Q: The target is a TusA family sulfurtransferase from Neokomagataea: MKENEIHTIDIRDKKCPMTTVYIRTKFDSIDAGDKLEIILKGHETRKNVQEMLRFIPCIVVKDFDVYMDDNSFSGLIEKE

The starting antibody Fv, with VH and VL each numbered sequentially, is: VH: QVQLVQSGAEVKKPGASVKVSCETSGYTSTNEYISWVRQAPGHGLEWMGWIDLNSGKTNYAQKLQGRVTMTTDTSTSTAYMELRSLRSDDTAVYYCARIDPDIAALAYWGQGTLVTVSS VL: DIQMTQSPSSVSASVGDRVTITCRASQGDSDDLAWFQHKPGKAPKLLIYAADELHSGVPSRFSGSGSGTDFTLTISSLQPEDFATYYCQQKYNGILTFGQGTRLEIK

Structure prediction before any mutation:
Amino acid sequence: MKENEIHTIDIRDKKCPMTTVYIRTKFDSIDAGDKLEIILKGHETRKNVQEMLRFIPCIVVKDFDVYMDDNSFSGLIEKE
Amino acid sequence: QVQLVQSGAEVKKPGASVKVSCETSGYTSTNEYISWVRQAPGHGLEWMGWIDLNSGKTNYAQKLQGRVTMTTDTSTSTAYMELRSLRSDDTAVYYCARIDPDIAALAYWGQGTLVTVSS
Amino acid sequence: DIQMTQSPSSVSASVGDRVTITCRASQGDSDDLAWFQHKPGKAPKLLIYAADELHSGVPSRFSGSGSGTDFTLTISSLQPEDFATYYCQQKYNGILTFGQGTRLEIK
């Protein structure tokens, strides 16, 4: 029996519209039950990613909050 | 509810130090920051620096490097700002303020502490 | 280091007027821009965060806009309690910078 894993994707250096593409690609690559930490930068990117997450099969384990003092945020999702 | 309660007014002489306290409540995340902001009479708001309450990491305004120290006491949920080598132009109201981590903005402010530096 | 320049430095207006205050950052492309209202003897009050998001409990007559280096605070119909000094504030690379302030006075 394989234990569920926690993966990380850091998109702080990526620009819209590619931000959601990178996240979706990583999300598609992980197994059901795995968790994905998403690290992103900017309020606009945060809002766009939060909206995208409403339309994929995930559970928001931790909603985005401040990650560092550089306008970055971290959230955690679990793949269904 | 988040509350920030600061220590009372201080009168100091030039060359002395002052230490202002800010008792905080309502911690909600692992990365929480207290900023210190002051306003001298006739002047605007001036950011002094911040401290991360969980790690103790600090970042000070360049103007104040070498004169300011920010610390925390997690057992009492209190942040401190110490300003050394006081000058008359350090007379100001000193505020502590906390980022709301959900919006990354200074949503919560202490009541302010007047520090008067005079001969 | 970022400099934040507000315009105008002061404005006289009447109750019911529409007031616009601008803020220009010397550098940065961050959308981490906030607006504060400050009255004597009180702590600053957050009005707008993320350039255009209204903070909870702030009246809807306040609005923010802008991106990049140019930002605007608008009060659509001035009320007596809105006479105060207004500050923009940007966070960039861990440094917080306030504008010099705009004093809004009754005409």

A: All structures here, and all verdicts on whether binding rises, falls or holds, are computed rather than measured.

Q: Is VH N31F + VH D102T + VL N93D bad news for predicted binding?

A: No, predicted binding rises, and this candidate becomes the parent sequence. VH N31 only grazes target V66 and Y67, whereas phenylalanine packs against V66 and M68, plausibly a better match for those hydrophobic side chains. VH D102T gives up a backbone hydrogen bond to target R46, VL N93D loses a faint contact with target D69, and VL D52 gains a salt bridge to target K47. No single mutation can take the credit.

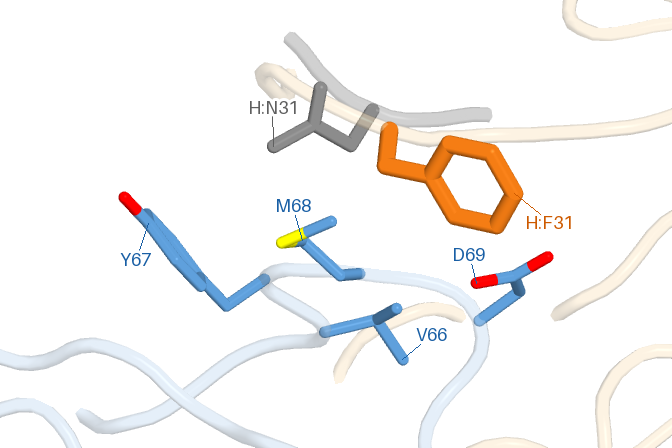
VH N31F beside target V66 and M68, with the old side chain gray, the new one orange and target residues blue. Here and below, any dashes link polar atoms that lie close in one sampled model; only those that persist from model to model count as bonds in the text.

Q: How would you describe the impact of VH F31Y + VH A104N + VL K91S?

A: Negative, by prediction, so the parent sequence stays. Tyrosine at VH 31 loses the packing on target V66 and M68, which may outweigh the new contacts of VH N104 with target V66 and N71. VL 91 has no stable contact before or after.

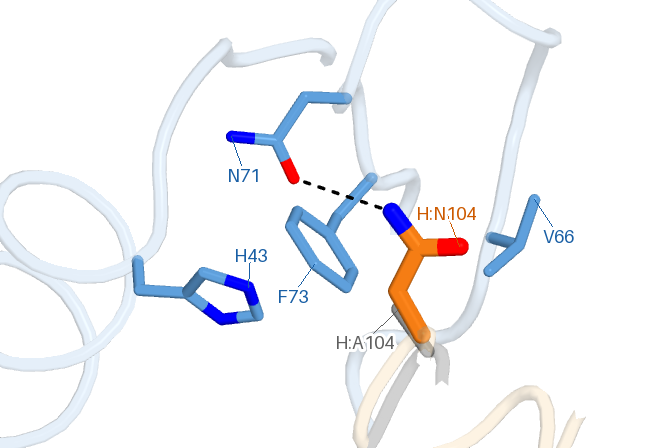
VH A104N with target V66, N71 and F73.

Q: Might VH T102K + VL D31L + VL D52E be expected to bind more poorly?

A: Yes, far poorer binding is expected, and the complex cannot be modelled reliably. In the parent sequence, VL D31 hydrogen-bonds to target N71 and the backbone of H43 and E44, which a leucine side chain cannot do. That is a plausible cause, though the candidate also alters the VL D52 partner of target K47 and puts a positive charge at VH 102, near target R46.

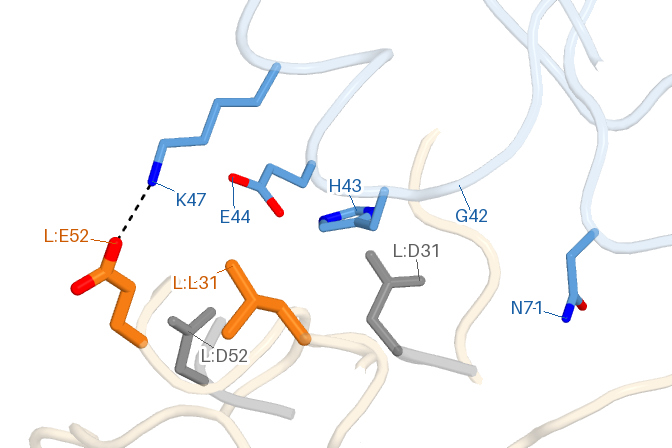
VL D31L + VL D52E with target H43, E44, K47 and N71.

Q: Is VH A104N + VL A50G + VL Y92D predicted to bind worse than the parent sequence?

A: No, it is predicted to bind better, and all three mutations carry forward. VH N104 keeps alanine's packing on target F73, reaches V66 and hydrogen-bonds to N71. VL G50 largely lets go of target H43, and VL 92 stays out of steady contact. Nearby, VL D31 gains packing on target G42, and VL E53 moves its salt bridge from target K47 to R46 while resting against K47. VH A104N also appeared in a losing candidate, so its companions evidently matter.

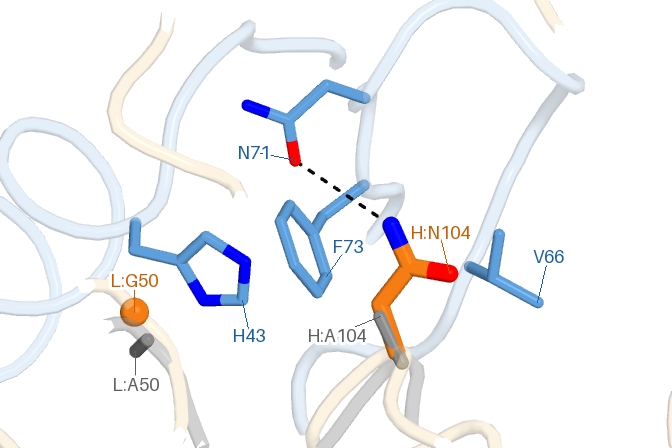
VH A104N + VL A50G with target H43, V66, N71 and F73.

Q: Is VL D31E + VL Y49F + VL G50E better, worse or a tie?

A: Far worse in the predictions, with no dependable bound structure. Glutamate at VL 31 keeps the charge but may be too long for aspartate's hydrogen bonds. VL Y49 and VL G50 only brush the target in the parent sequence, though replacing that glycine with glutamate could crowd target H43.

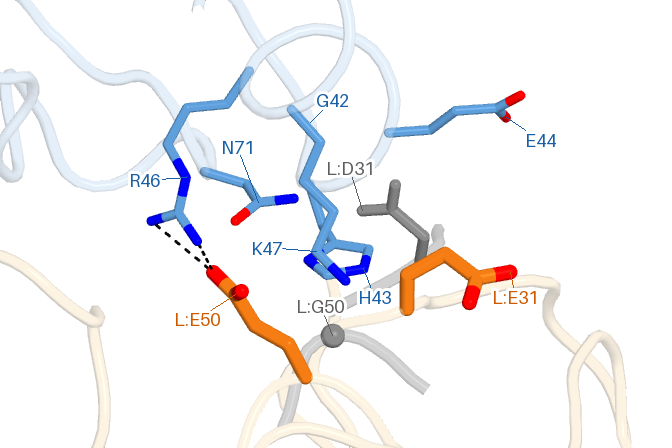
VL D31E + VL G50E with target H43, E44, R46 and N71.

Q: Does VL D32N spell trouble for modelled binding?

A: No, computed binding improves, making this the parent sequence. Both side chains hydrogen-bond to target H43 and pack against H43 and N71. What disappears is a close approach of like charges between neighbouring VL D31 and target E44. The neutral amide probably eases repulsion in this acidic spot while preserving the contacts.

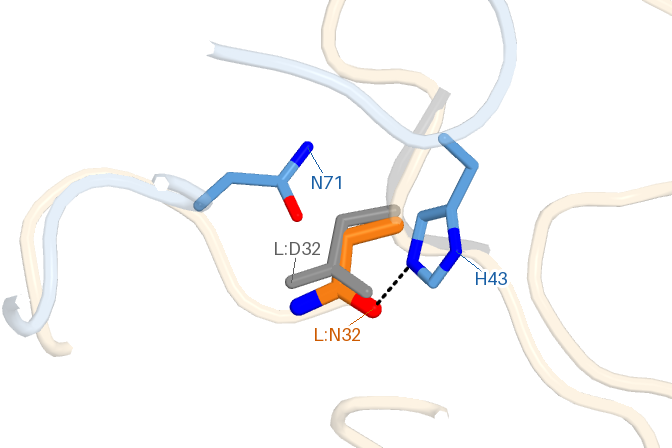
VL D32N with target H43 and N71.

Q: What impact does VH F31Y + VL A51I + VL E53D have?

A: Most likely negligible, according to the predictions, so it is not adopted. VH Y31 keeps target V66 but exchanges M68 and D69 for Y67. The shorter acid at VL 53 pairs with target K47 instead of R46, and VL 51 makes no lasting contact either way.

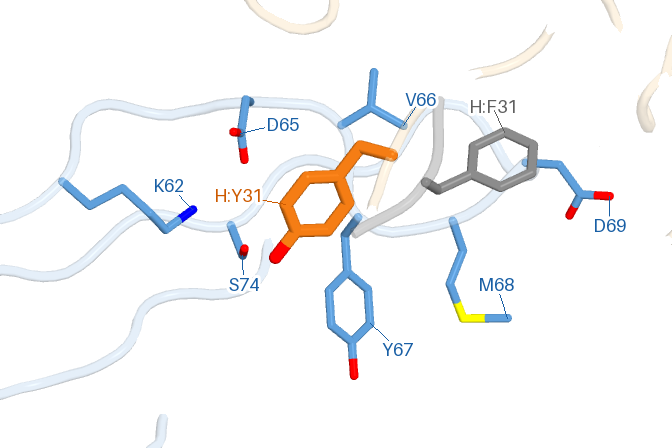
VH F31Y with target V66, Y67, M68 and D69.

Q: Is poorer binding expected from VL N32D + VL E53D + VL K91R?

A: Yes, poorer binding is expected. VL N32D keeps its contacts but restores the charge whose removal helped, making it a natural suspect. VL D53 again switches to target K47, arginine at VL 91 skims target D69 just as lysine does, and VH N104 loses its hydrogen bond to target N71.

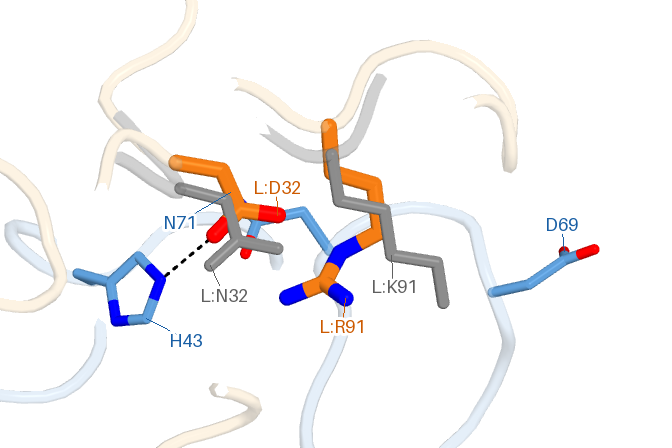
VL N32D + VL K91R with target H43, D69 and N71.

Q: Should VH F31Y + VH K57F + VL E53K fall behind the parent sequence?

A: Yes, it is predicted to fall far behind, with no trustworthy placement on the target. The parent sequence has salt bridges from VH K57 to target D69 and from VL E53 to target R46. Phenylalanine cannot form the first, and lysine at VL 53 would probably be repelled by target R46 and K47.

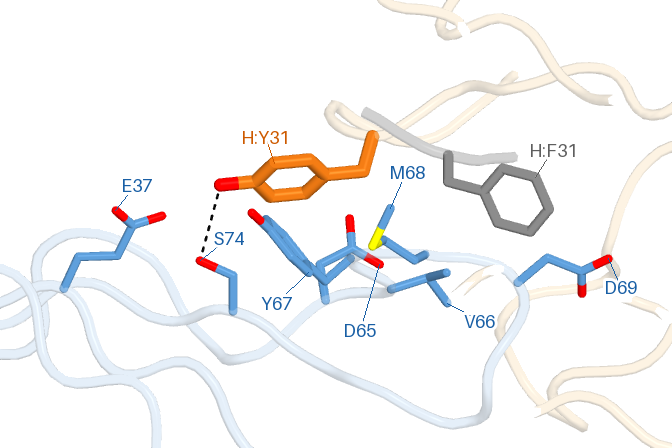
VH F31Y with the target stretch from D65 to D69.

Q: Is computed binding preserved in VH T30R + VH F31I + VL N32L?

A: No, predicted binding is reduced. VH R30 gains a salt bridge to target E37 and packs on Y67, but VH I31 retains only target M68, and VL L32 loses the hydrogen bond and packing with target H43. The salt bridges from VL D52 and VL E53 also go, as does the bond from VL D31 to the target E44 backbone. The gains apparently cannot cover these losses.

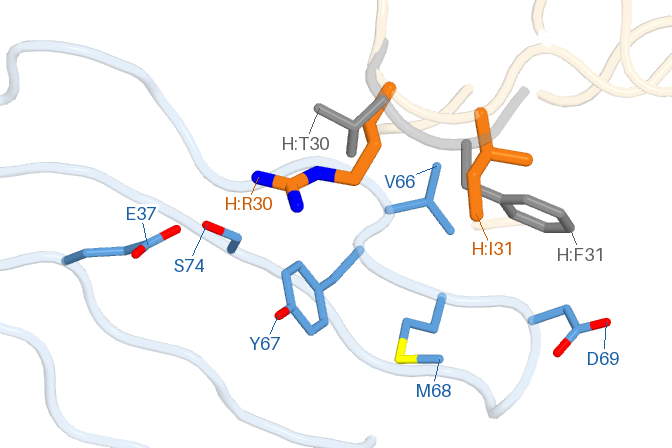
VH T30R + VH F31I with target E37, V66, Y67 and M68.

Q: How would you tag VL D31S: better, worse or tie?

A: Worse, by a wide computed margin, and no reliable complex emerges. This mutation isolates VL D31, which lies against target G42 and H43 and bonds to N71 and the backbone of H43 and E44. Those last two residues begin a helix, where exposed backbone NH groups welcome a carboxylate. Serine presumably lacks the reach and charge to substitute.

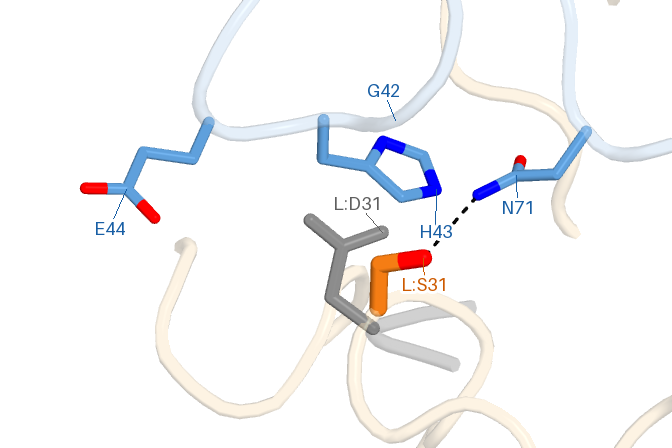
VL D31S with target G42, H43, E44 and N71.

Q: Is VH F31L + VL D52W + VL G94R bad news?

A: Yes, predicted binding suffers badly, and the antibody shifts on the target. VH L31 holds only target V66, VL W52 trades the salt bridge with target K47 for packing on E44, and VL 94 still hardly reaches target D69. VH I99 and VL E53 also lose their packing, so the damage is spread across the interface.

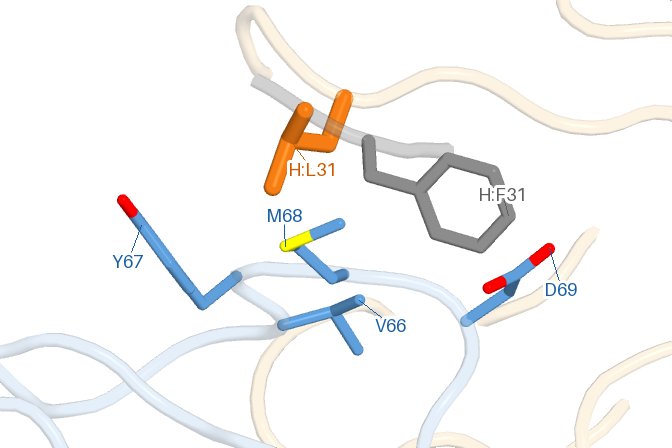
VH F31L with target V66, M68 and D69.

Q: How would you describe the effect of VH P101F?

A: Strongly negative, as modelled, with no credible bound structure. In the parent sequence, VH P101 sits in CDR-H3, where it packs against target V66 and shares a backbone-to-backbone hydrogen bond with it. Swapping the compact, rigid proline for a bulky phenylalanine probably disturbs both the fit and the loop shape.

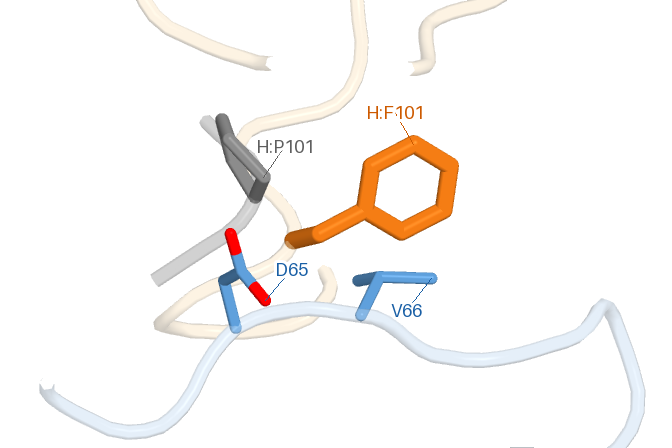
VH P101F laid onto the parent sequence's pose, with target D65 and V66.

Q: Might VH F31R + VH N104A + VL G50A be expected to bind more poorly?

A: Yes, far poorer binding is expected. VH R31 packs on target V66 and Y67 and bonds to the Y67 backbone, but leaves M68 and D69. VH A104 keeps only target F73. VL A50 regains packing on target H43, while VL N32 loses its hydrogen bond to that histidine and its packing on target N71. Undoing two previously adopted mutations may account for part of the drop.

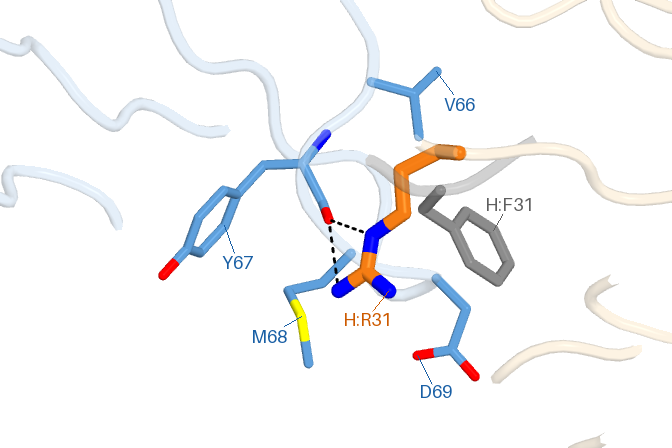
VH F31R with target V66, Y67, M68 and D69.

Q: Is VH T30M + VH F31W + VH K57V predicted to bind worse than the parent sequence?

A: Yes, it is predicted to bind worse. VH W31 packs on target V66, Y67 and M68 and bonds to the Y67 backbone, but VH M30 has no stable contact and VH V57 gives up the salt bridge to target D69. VL K91 picks up that bridge, while VH I99 loses target V66. The contacts do not clearly explain the decline.

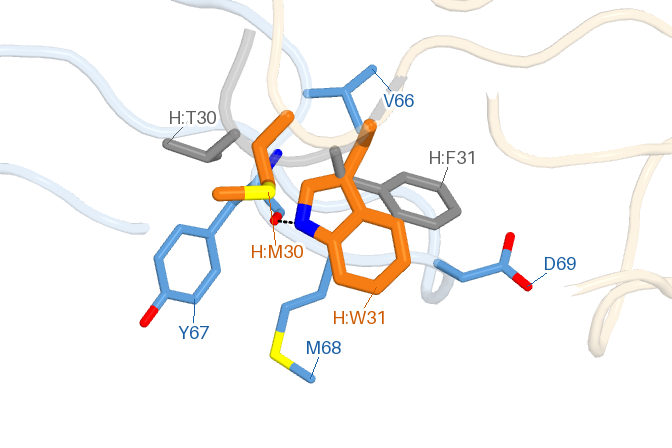
VH T30M + VH F31W with target V66, Y67 and M68.

Q: Is predicted binding preserved in VH I103K + VH N104V + VL N32Q?

A: No, it is far worse by prediction, with no convincing complex. Valine cannot replace the hydrogen bond from VH N104 to target N71, glutamine may overshoot the fit of VL N32, and VH K103 adds a charge near target H43.

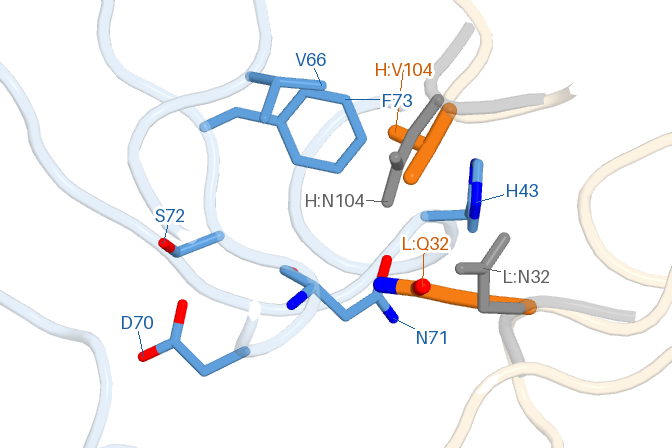
VH N104V + VL N32Q laid onto the parent sequence's pose, with target H43, V66, N71 and F73.

Q: Better, worse or tie for VL D52M?

A: Worse, as computed. The salt bridge to target K47 disappears and methionine finds no steady partner, suggesting that the negative charge is what matters here.

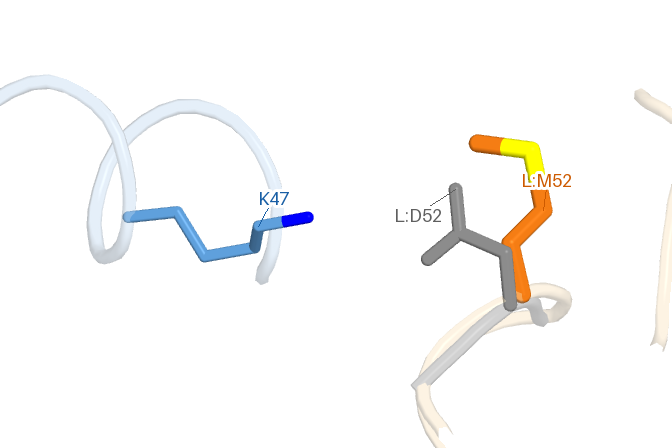
VL D52M with target K47.

Q: Is VH F31Y + VL E53D + VL L96Q bad news?

A: No, predicted binding rises, and the candidate is adopted. VH Y31 keeps target V66 and M68 but not D69, and VL D53 bridges to target K47 instead of R46. VL D93 and VL G94 gain backbone hydrogen bonds to target D69, while VH K57 loses its salt bridge there. VL 96 has no steady contact before or after. Since the other two mutations only tied when combined with VL A51I, VL L96Q may help indirectly by reshaping its loop, but it is never tested alone.

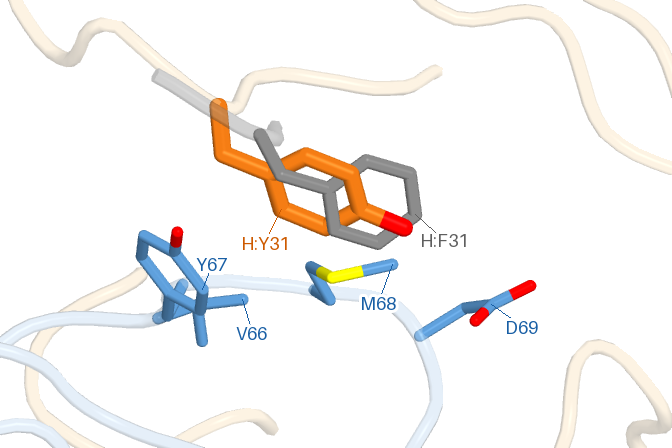
VH F31Y with target V66, Y67, M68 and D69.

Q: Which design comes out best overall?

A: That candidate, which is predicted to bind far better than the start. It carries VH N31Y + VH D102T + VH A104N + VL D32N + VL A50G + VL E53D + VL Y92D + VL N93D + VL L96Q, giving: VH: QVQLVQSGAEVKKPGASVKVSCETSGYTSTYEYISWVRQAPGHGLEWMGWIDLNSGKTNYAQKLQGRVTMTTDTSTSTAYMELRSLRSDDTAVYYCARIDPTINALAYWGQGTLVTVSS VL: DIQMTQSPSSVSASVGDRVTITCRASQGDSDNLAWFQHKPGKAPKLLIYGADDLHSGVPSRFSGSGSGTDFTLTISSLQPEDFATYYCQQKDDGIQTFGQGTRLEIK

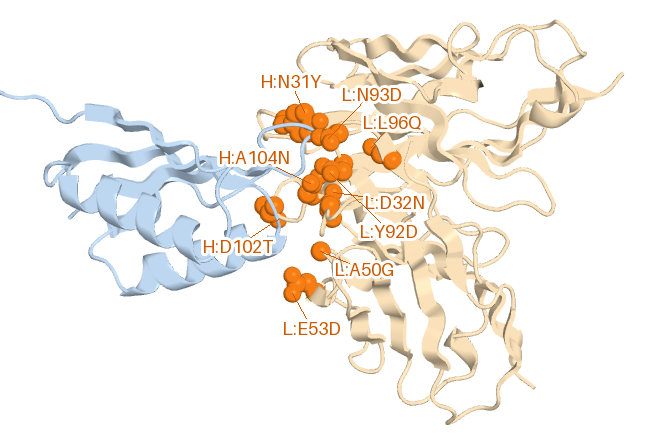
The final complex, with the target pale blue, the binder pale orange and side chains that differ from the start as orange spheres.

Q: What does this target want from a binder?

A: At the helix beginning with target H43, the predictions favor aspartate at VL 31 to bond to the backbone, neutral asparagine at VL 32, and acids at VL 52 and VL 53 facing target K47 and R46.

Along the target loop from V66 to N71, they favor proline at VH 101. With less certainty, because these mutations came in groups, they also favor phenylalanine or tyrosine at VH 31 against target V66 and M68, asparagine at VH 104 between target V66, N71 and F73, and a VL 93 and VL 94 backbone placed to meet target D69.

The predictions argue most clearly against replacing VL D31 or VH P101, removing the acid at VL 52, or restoring one at VL 32. Positive charges facing target R46 and K47 also look risky.